# Reading a nanobody interface with thioredoxin, mutant by mutant

Target, a thioredoxin from Alphaproteobacteria: MKRRDFLTLGALGTAALALPSVALGDELVYRPGIVEQELKAGRLVLLDFYAPWCGTCRAQRRVIEALRAENPEYDRRIAFVEVDWDSHRKAEITRKLKIPRRSTLVLLSPEGEVGRVVAETSREAIKGLLDWAVEGS

Starting nanobody: QVQLVESGGGLVQVGGSLRLSCVVSGSISDNNIMGWYRQAPGKRREMVADISYRGITKYAGSVKGRFTISRDNAKKTSYLQMNNVKPEDTGVYYCRLLSYGEYWGQGTQVTVSS

Co-folded model of the target and the binder:
Amino acid sequence: MKRRDFLTLGALGTAALALPSVALGDELVYRPGIVEQELKAGRLVLLDFYAPWCGTCRAQRRVIEALRAENPEYDRRIAFVEVDWDSHRKAEITRKLKIPRRSTLVLLSPEGEVGRVVAETSREAIKGLLDWAVEGS
Amino acid sequence: QVQLVESGGGLVQVGGSLRLSCVVSGSISDNNIMGWYRQAPGKRREMVADISYRGITKYAGSVKGRFTISRDNAKKTSYLQMNNVKPEDTGVYYCRLLSYGEYWGQGTQVTVSS
Repeated sequence: MKRRDFLTLGALGTAALALPSVALGDELVYRPGIVEQELKAGRLVLLDFYAPWCGTCRAQRRVIEALRAENPEYDRRIAFVEVDWDSHRKAEITRKLKIPRRSTLVLLSPEGEVGRVVAETSREAIKGLLDWAVEGS
Repeated sequence: QVQLVESGGGLVQVGGSLRLSCVVSGSISDNNIMGWYRQAPGKRREMVADISYRGITKYAGSVKGRFTISRDNAKKTSYLQMNNVKPEDTGVYYCRLLSYGEYWGQGTQVTVSS
């Protein structure tokens, strides 16, 4: 495991070095078509059905942020897409995937859904899902 | 209490075939991921194949085209069909389950002889 982008980039002589945006755990916002766009670009898609009032959702996000900070391959292999729960409860994506509640994480590939985590916040469960994208590398 | 039991390992001739099975007992999620990993003596455990609950598969490059992973969700069982085996396929094969946690079987020995 390498952390080169976070610790070694600070020194350009007199440089004002911006940290890579990847270190902050950037997320895309769901809109129709984004899943197809990101899959076409060669990344898997993690859909994060999220509500700001949801404690379980925040706990899951803390785990995801920690994992992404530890291994930058997650950001290279996965597009992280937030799906706002309150505005998407009855949306086509939510119904088609049969999402049972907020705090659902779904990993999608061009071949279909790889797996999901529902309301689970453990590092082991979430890491196991994300590792699908980076195992074998 | 989740338990994974592998079976089907043993001695196989180069170019032959062998089928491994992994039966899961206990309560597991409907979205689990099953896989097969292997470890040769003196080497790190490596992924061989993974299969999602919905049948999406992934293979290590060294086994693609020779091995096939499948699953029977009703029996909570995964299978690894190993065809055209090579000496480098020798090792202990472990099944892996991701379901509310990560679980491993005890392993089954596969030995490829010439």

The site spans the target's V114–V118 strand, the loop before it (E111–E113), the E124–A133 helix and the E135–S137 tail. It mixes acidic residues with hydrophobic ones such as V114, L129 and W132. The nanobody starts with I33, D50, I56 and K58 against target W132, while its R54 and R96 form salt bridges with target E113 and E135, respectively.

Numbering is sequential along each chain rather than by an antibody scheme. Residues named here from 109 upward are the target's, and lower numbers are the binder's. All structures and outcomes are computed predictions, untested by experiment.

## 1. Y53→H

Y53 in CDR2 only grazes target V114. Is it true that Y53→H would leave predicted binding unaffected?

Prediction: No, binding is expected to rise, and this mutant becomes the running best. H53 has no lasting contact, so the effect is probably indirect. Binder N31 now lies against L129, I33 reaches E135 and I56 reaches E113.

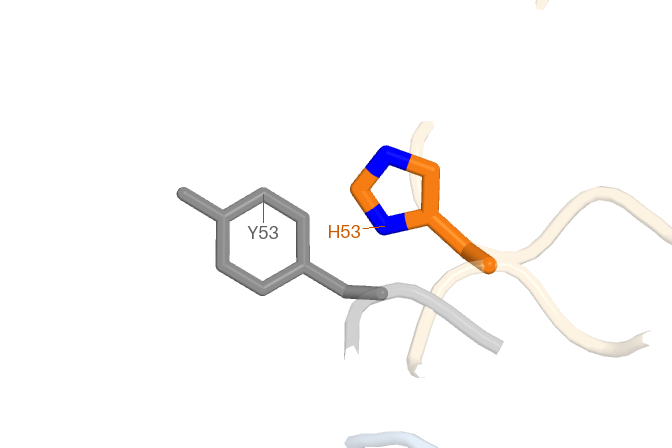
Y53→H, with the old side chain gray and the new one orange; target residues are blue in close-ups, but none is near enough to draw here. Each close-up shows one of several predicted models, with close polar atoms joined by dashes; the text goes by what most predictions agree on, which may be fewer bonds.

## 2. I33→K

I33 in CDR1 rests against target W132 and E135. True or false: I33→K would outperform the running best in modelled binding?

Prediction: False, it would underperform badly. No reliable binding arrangement emerges, perhaps because a charged amine suits the surface of W132 poorly.

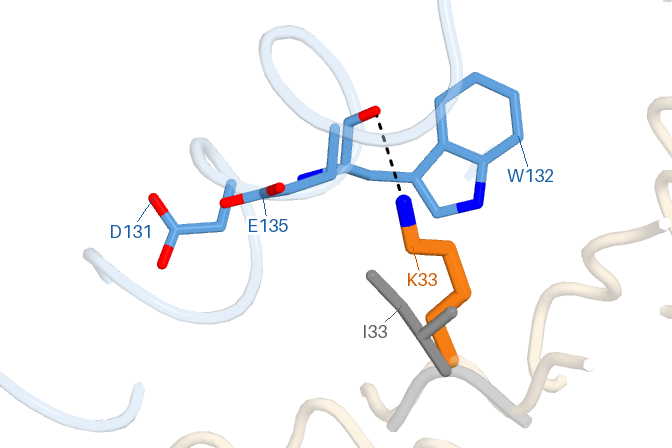
I33→K beside target D131, W132 and E135.

## 3. S52→F

S52 in CDR2 hydrogen-bonds to the backbone of target V114 and touches W132. Which better describes S52→F: a stronger predicted binder than the running best, or a weaker one?

Prediction: A much weaker one, with no dependable placement on the target. Phenylalanine lacks the hydroxyl and is probably too large for the space.

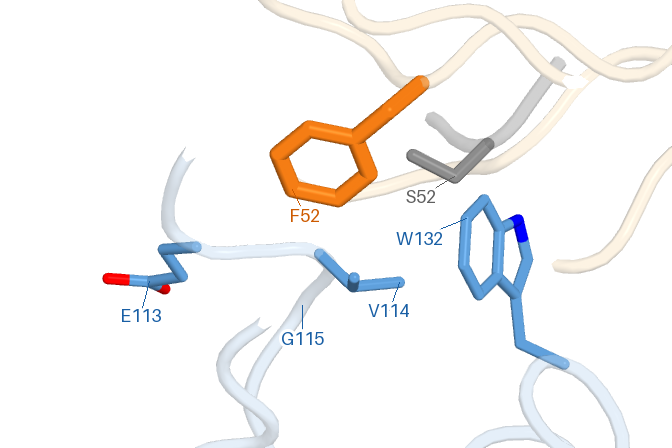
S52→F beside target E113, V114, G115 and W132.

## 4. S52→N

The same serine, bonded to target V114 and touching W132, now becomes asparagine. How does S52→N compare with the running best in predicted affinity?

Prediction: It falls far short. N52 keeps both contacts, but binder N31 loses L129, R54 loses V114 and I56 loses E113. Even modest extra bulk may unsettle the neighbours.

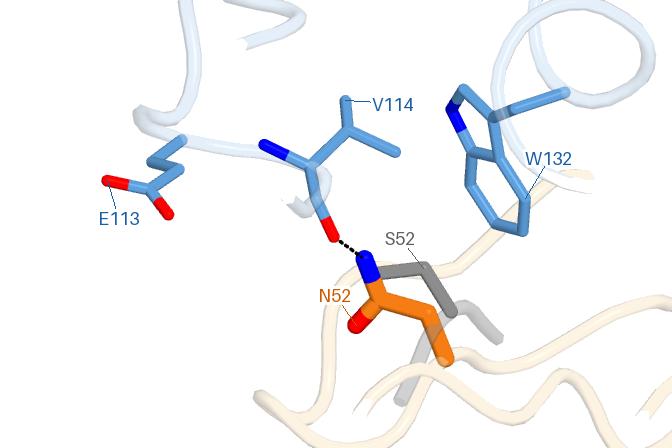
S52→N beside target E113, V114 and W132.

## 5. Y100→I

Y100 in CDR3 leans on target E124. Does Y100→I tend to improve or spoil modelled binding?

Prediction: It tends to spoil it. I100 still touches E124, so the contacts do not explain the loss.

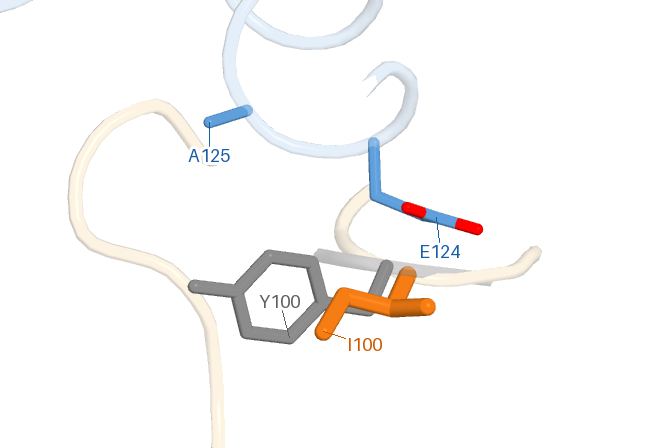
Y100→I beside target E124 and A125.

## 6. H53→Y + R54→N

H53 has no regular partner. R54 touches target E113 and V114 and forms a salt bridge with E113, though it lies near the like charge of R116. After H53→Y + R54→N, how well is the nanobody expected to bind?

Prediction: Probably far less well. Neither new residue holds a contact, the binder shifts, and N31 loses its bond to the R116 backbone. Losing the salt bridge may matter, but this mutant also undoes the earlier gain at position 53.

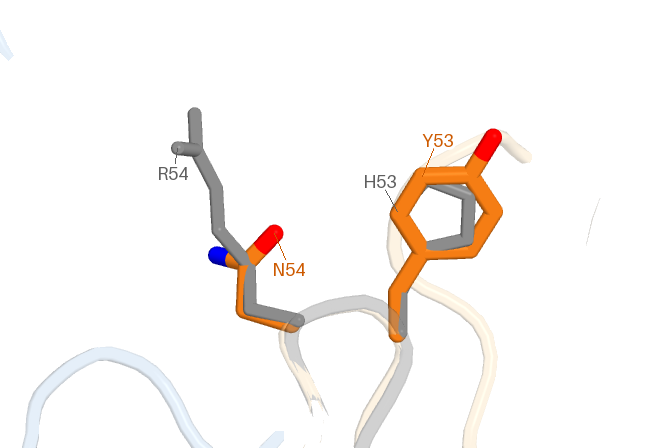
H53→Y + R54→N, with the old binder overlaid on the new pose and no target residue near enough to draw.

## 7. I33→V + R54→L

I33 meets target W132 and E135, while R54 pairs with E113 and touches V114. Is it true that I33→V + R54→L would leave predicted binding unaffected?

Prediction: No, it would drop sharply, with no convincing complex. Reduced hydrophobic contact and the missing charge could both contribute, and their effects cannot be separated.

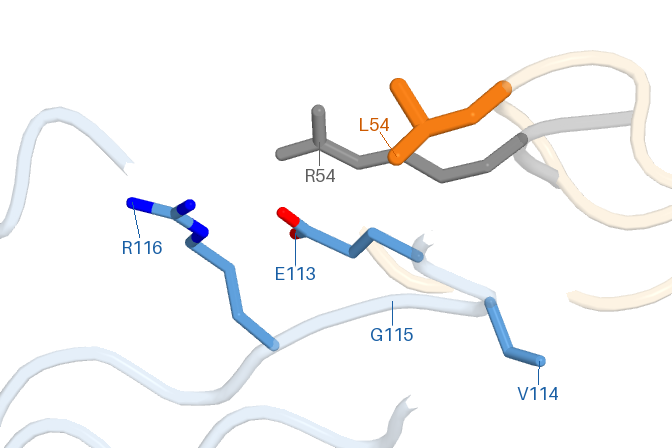
The R54→L mutation beside target E113, V114, G115 and R116.

## 8. R96→N

In the running best, R96 in CDR3 only brushes target E135. True or false: R96→N would outperform the running best in modelled binding?

Prediction: False, it would do far worse, and its position on the target is uncertain. So light a contact hardly explains this, though arginine may offer longer-range attraction to the acidic site or support CDR3.

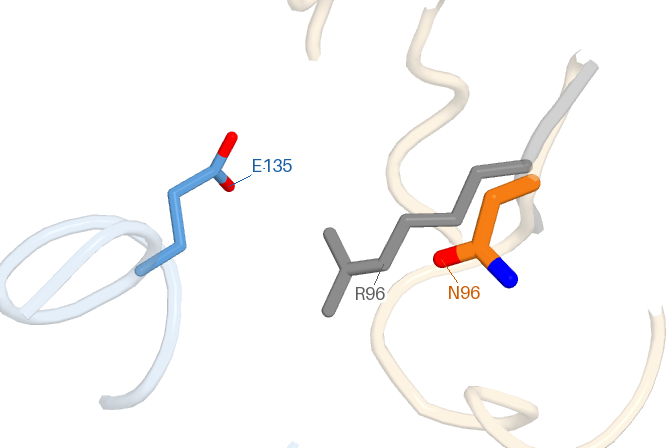
R96→N near target E135, with the mutant overlaid on the earlier pose.

## 9. I33→R

I33 lies against target W132 and E135. Is I33→R a stronger predicted binder than the running best, or a weaker one?

Prediction: A much weaker one. R33 keeps W132 and adds both a salt bridge and a hydrogen bond to E135, the latter with its backbone. These contacts do not explain the decline, but as with lysine, stripping water from a charge may cost more than it returns.

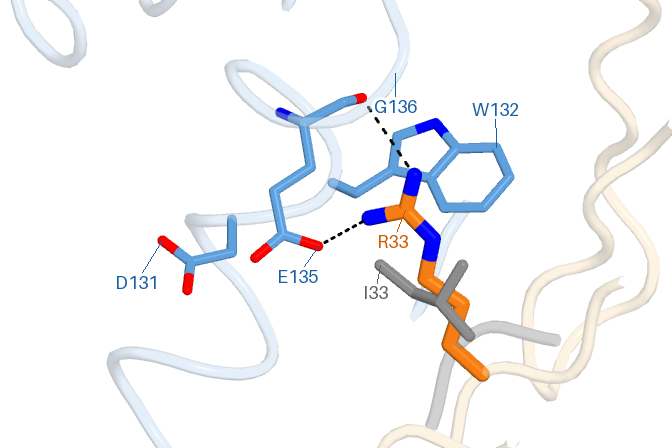
I33→R beside target D131, W132, E135 and G136.

## 10. I33→F

An aromatic ring now replaces the isoleucine touching target W132 and E135. How does I33→F compare with the running best in predicted affinity?

Prediction: It falls far below it. F33 reaches V114, L129 and W132, but the binder moves, parting N31 from L129, R54 from V114 and I56 from G112. Shape seems to matter here as well as hydrophobicity.

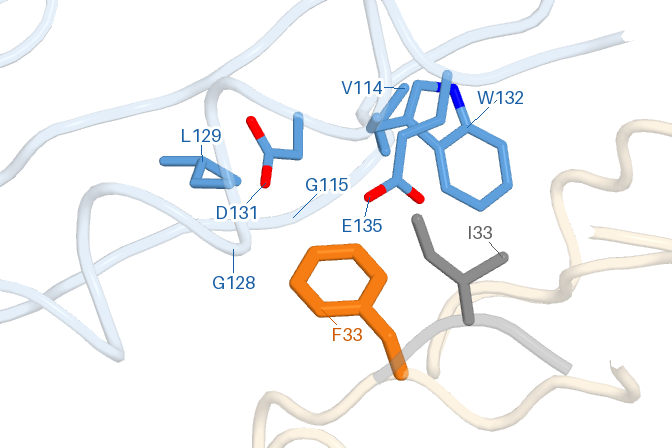
I33→F among target residues including V114, L129, W132 and E135.

## 11. N31→S + I33→F

N31 in CDR1 bonds to the backbone of target R116 and touches L129, while I33 meets W132 and E135. Does N31→S + I33→F tend to improve or spoil modelled binding?

Prediction: It tends to spoil it severely. S31 keeps the bond, F33 again meets V114, L129 and W132, and binder Y100 loses E124. Since I33→F also fares badly alone, it is the likelier cause.

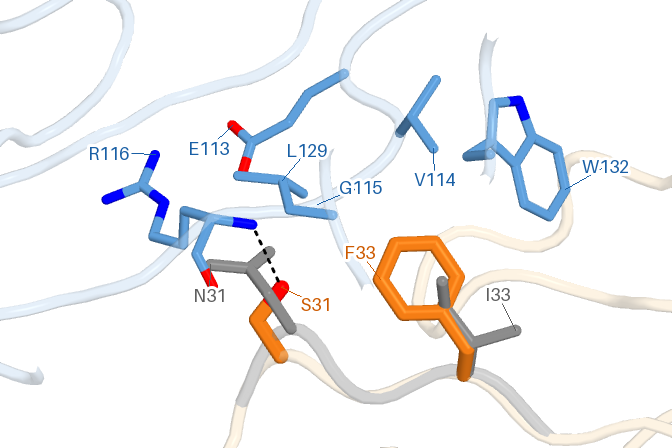
N31→S + I33→F near target V114, R116, L129 and W132, with the old binder overlaid on the new pose.

## 12. D50→E + T57→L

In CDR2, D50 rests on target W132, and T57 skims E111 and W132. After D50→E + T57→L, how well is the nanobody expected to bind?

Prediction: Probably less well. E50 keeps W132 and L57 only grazes it. The binder shifts, and N31 loses R116 and L129, suggesting that added bulk in CDR2 displaces CDR1. Either mutation could be responsible.

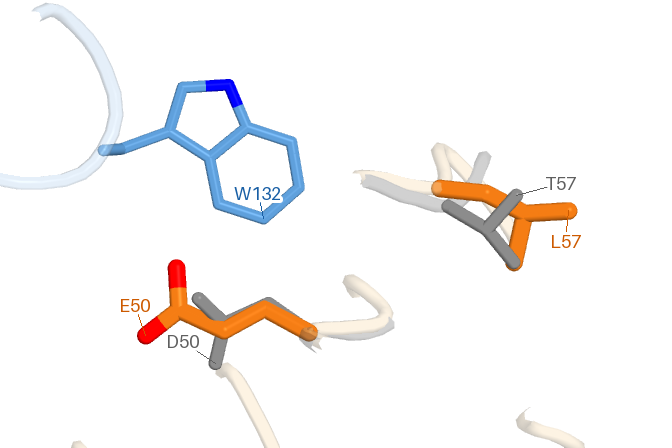
D50→E + T57→L near target W132, with the old binder overlaid on the new pose.

## 13. I56→W

I56 in CDR2 nestles between the target's E111–V114 stretch and W132. Is it true that I56→W would leave predicted binding unaffected?

Prediction: No, it would drop steeply. The binder finds no well-defined seat, probably because the indole overfills this space.

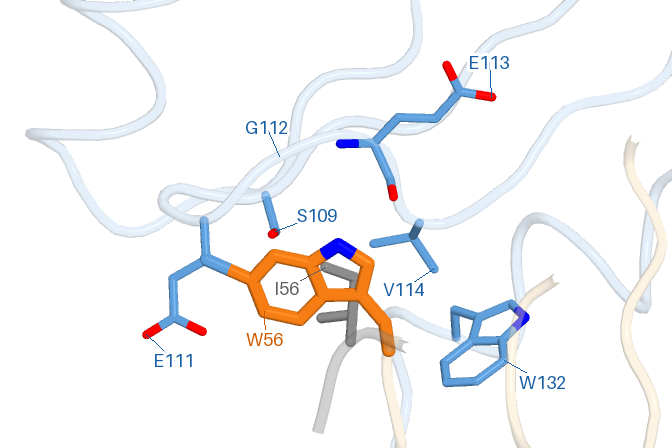
I56→W beside target S109, E111–V114 and W132.

## 14. I56→H

A smaller, more polar ring now replaces I56 between target E111–V114 and W132. True or false: I56→H would outperform the running best in modelled binding?

Prediction: False, it would lag far behind, again without a trustworthy complex. Together with tryptophan, this suggests that flat rings fit less well than an aliphatic side chain.

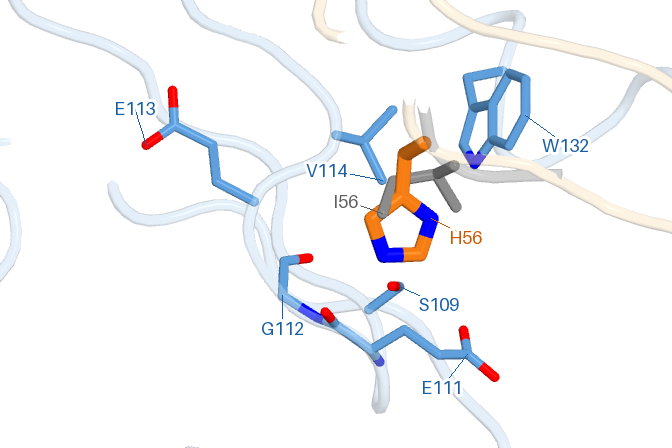
I56→H beside target S109, E111–V114 and W132.

## 15. N31→S + I56→L

N31 holds the backbone of target R116 and touches L129, while I56 contacts E111–V114 and W132. Is N31→S + I56→L a stronger predicted binder than the running best, or a weaker one?

Prediction: A stronger one, and both mutations carry forward. In a shifted pose, S31 hydrogen-bonds to E113 and touches R116, L56 keeps E111 and W132, and I33 gains V114 and G115. Binder S52 loses its bond to V114, and R54 no longer rests on E113. Leucine may preserve aliphatic contact while CDR1 settles onto the strand, but neither mutation can be credited alone.

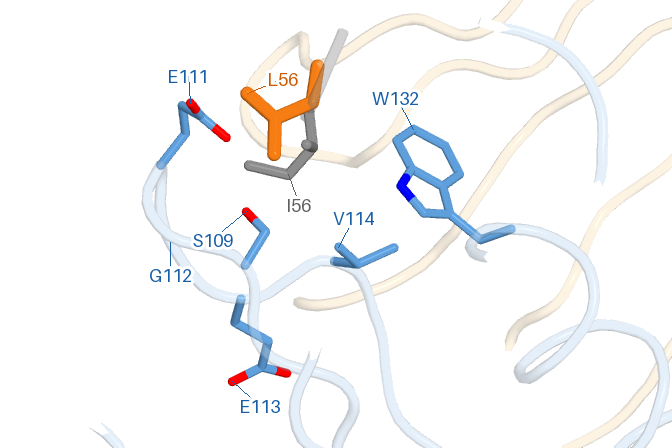
The I56→L mutation beside target S109, E111–V114 and W132.

## 16. R54→N + E102→L

R54 now bonds to the backbone of target E111, and E102 in CDR3 touches E124 and A125. How does R54→N + E102→L compare with the running best in predicted affinity?

Prediction: It far outperforms it and becomes the running best. N54 only skims E111–E113, while L102 keeps E124 and A125. Leucine plausibly relieves repulsion from E124 and suits the methyl group of A125, and arginine may be dispensable in this pose. The share of each mutation is unknown.

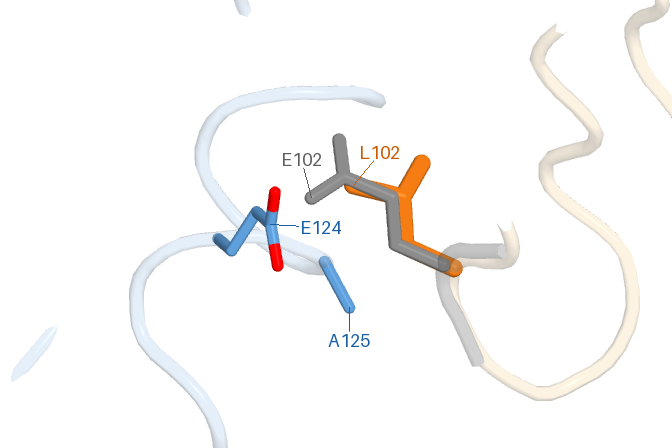
The E102→L mutation beside target E124 and A125.

## 17. K58→V

K58 in CDR2 bonds to the backbone of target W132 and lies along W132 and S137. Does K58→V tend to improve or spoil modelled binding?

Prediction: It tends to spoil it. V58 touches W132 without the bond, and binder Y59 and K64 lose their bonds to S137. Although Y37 gains a bond to E135, D50 now sits near that like charge. Lysine's reach and amine probably help secure the target's tail.

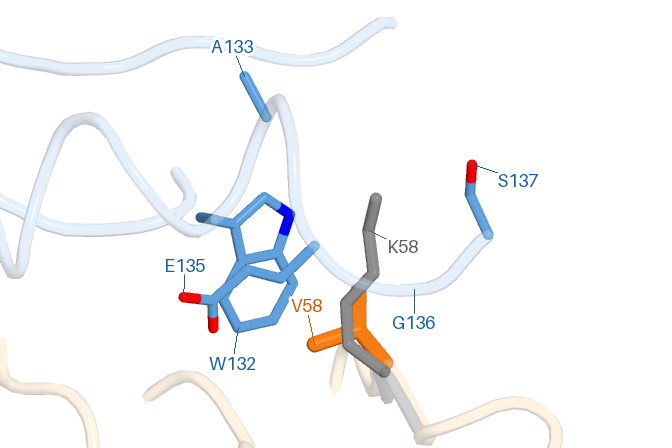
K58→V beside target W132, A133 and E135–S137.

## 18. S52→F + Y100→V

S52 now touches target V114, and Y100 rests on V118. After S52→F + Y100→V, how well is the nanobody expected to bind?

Prediction: Probably far less well, with no reliable docking. The earlier S52→F result points to crowding at position 52, though Y100→V may add to the loss.

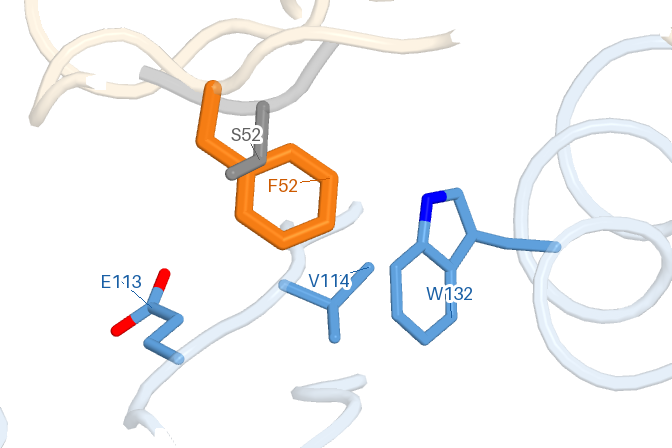
The S52→F mutation beside target E113, V114 and W132.

## What the predictions favor

The best design carries N31→S + Y53→H + R54→N + I56→L + E102→L. It is predicted to bind far better than the start, with a confidently modelled interface.

Final nanobody: QVQLVESGGGLVQVGGSLRLSCVVSGSISDSNIMGWYRQAPGKRREMVADISHNGLTKYAGSVKGRFTISRDNAKKTSYLQMNNVKPEDTGVYYCRLLSYGLYWGQGTQVTVSS

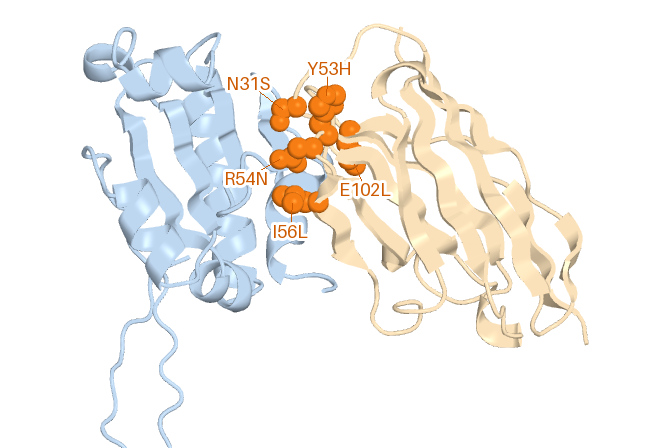
The final complex, with the target pale blue, the binder pale orange and side chains that differ from the start as orange spheres.

The predictions favor surrounding target W132 with binder I33, D50, L56 and K58. That means medium-sized aliphatic side chains at 33 and 56, and a long hydrogen-bond donor at 58, with Y59 and K64 holding target S137. Small residues suit the strand side, where S52 meets V114 and S31 bonds to E113.

In CDR3, the favored design presents a largely hydrophobic face. L98 meets target A125 and L129, Y100 meets V118, and uncharged L102 lies by E124, which also accepts a hydrogen bond from framework W104. The predictions also favor keeping H53 and R96 despite their scant contact, whereas the choice at 54 appears to depend on the pose and accompanying mutations.

They disfavor a positive charge or an aromatic ring at 33, enlarging S52, rings at 56, valine at 58, and smaller branched residues in place of Y100.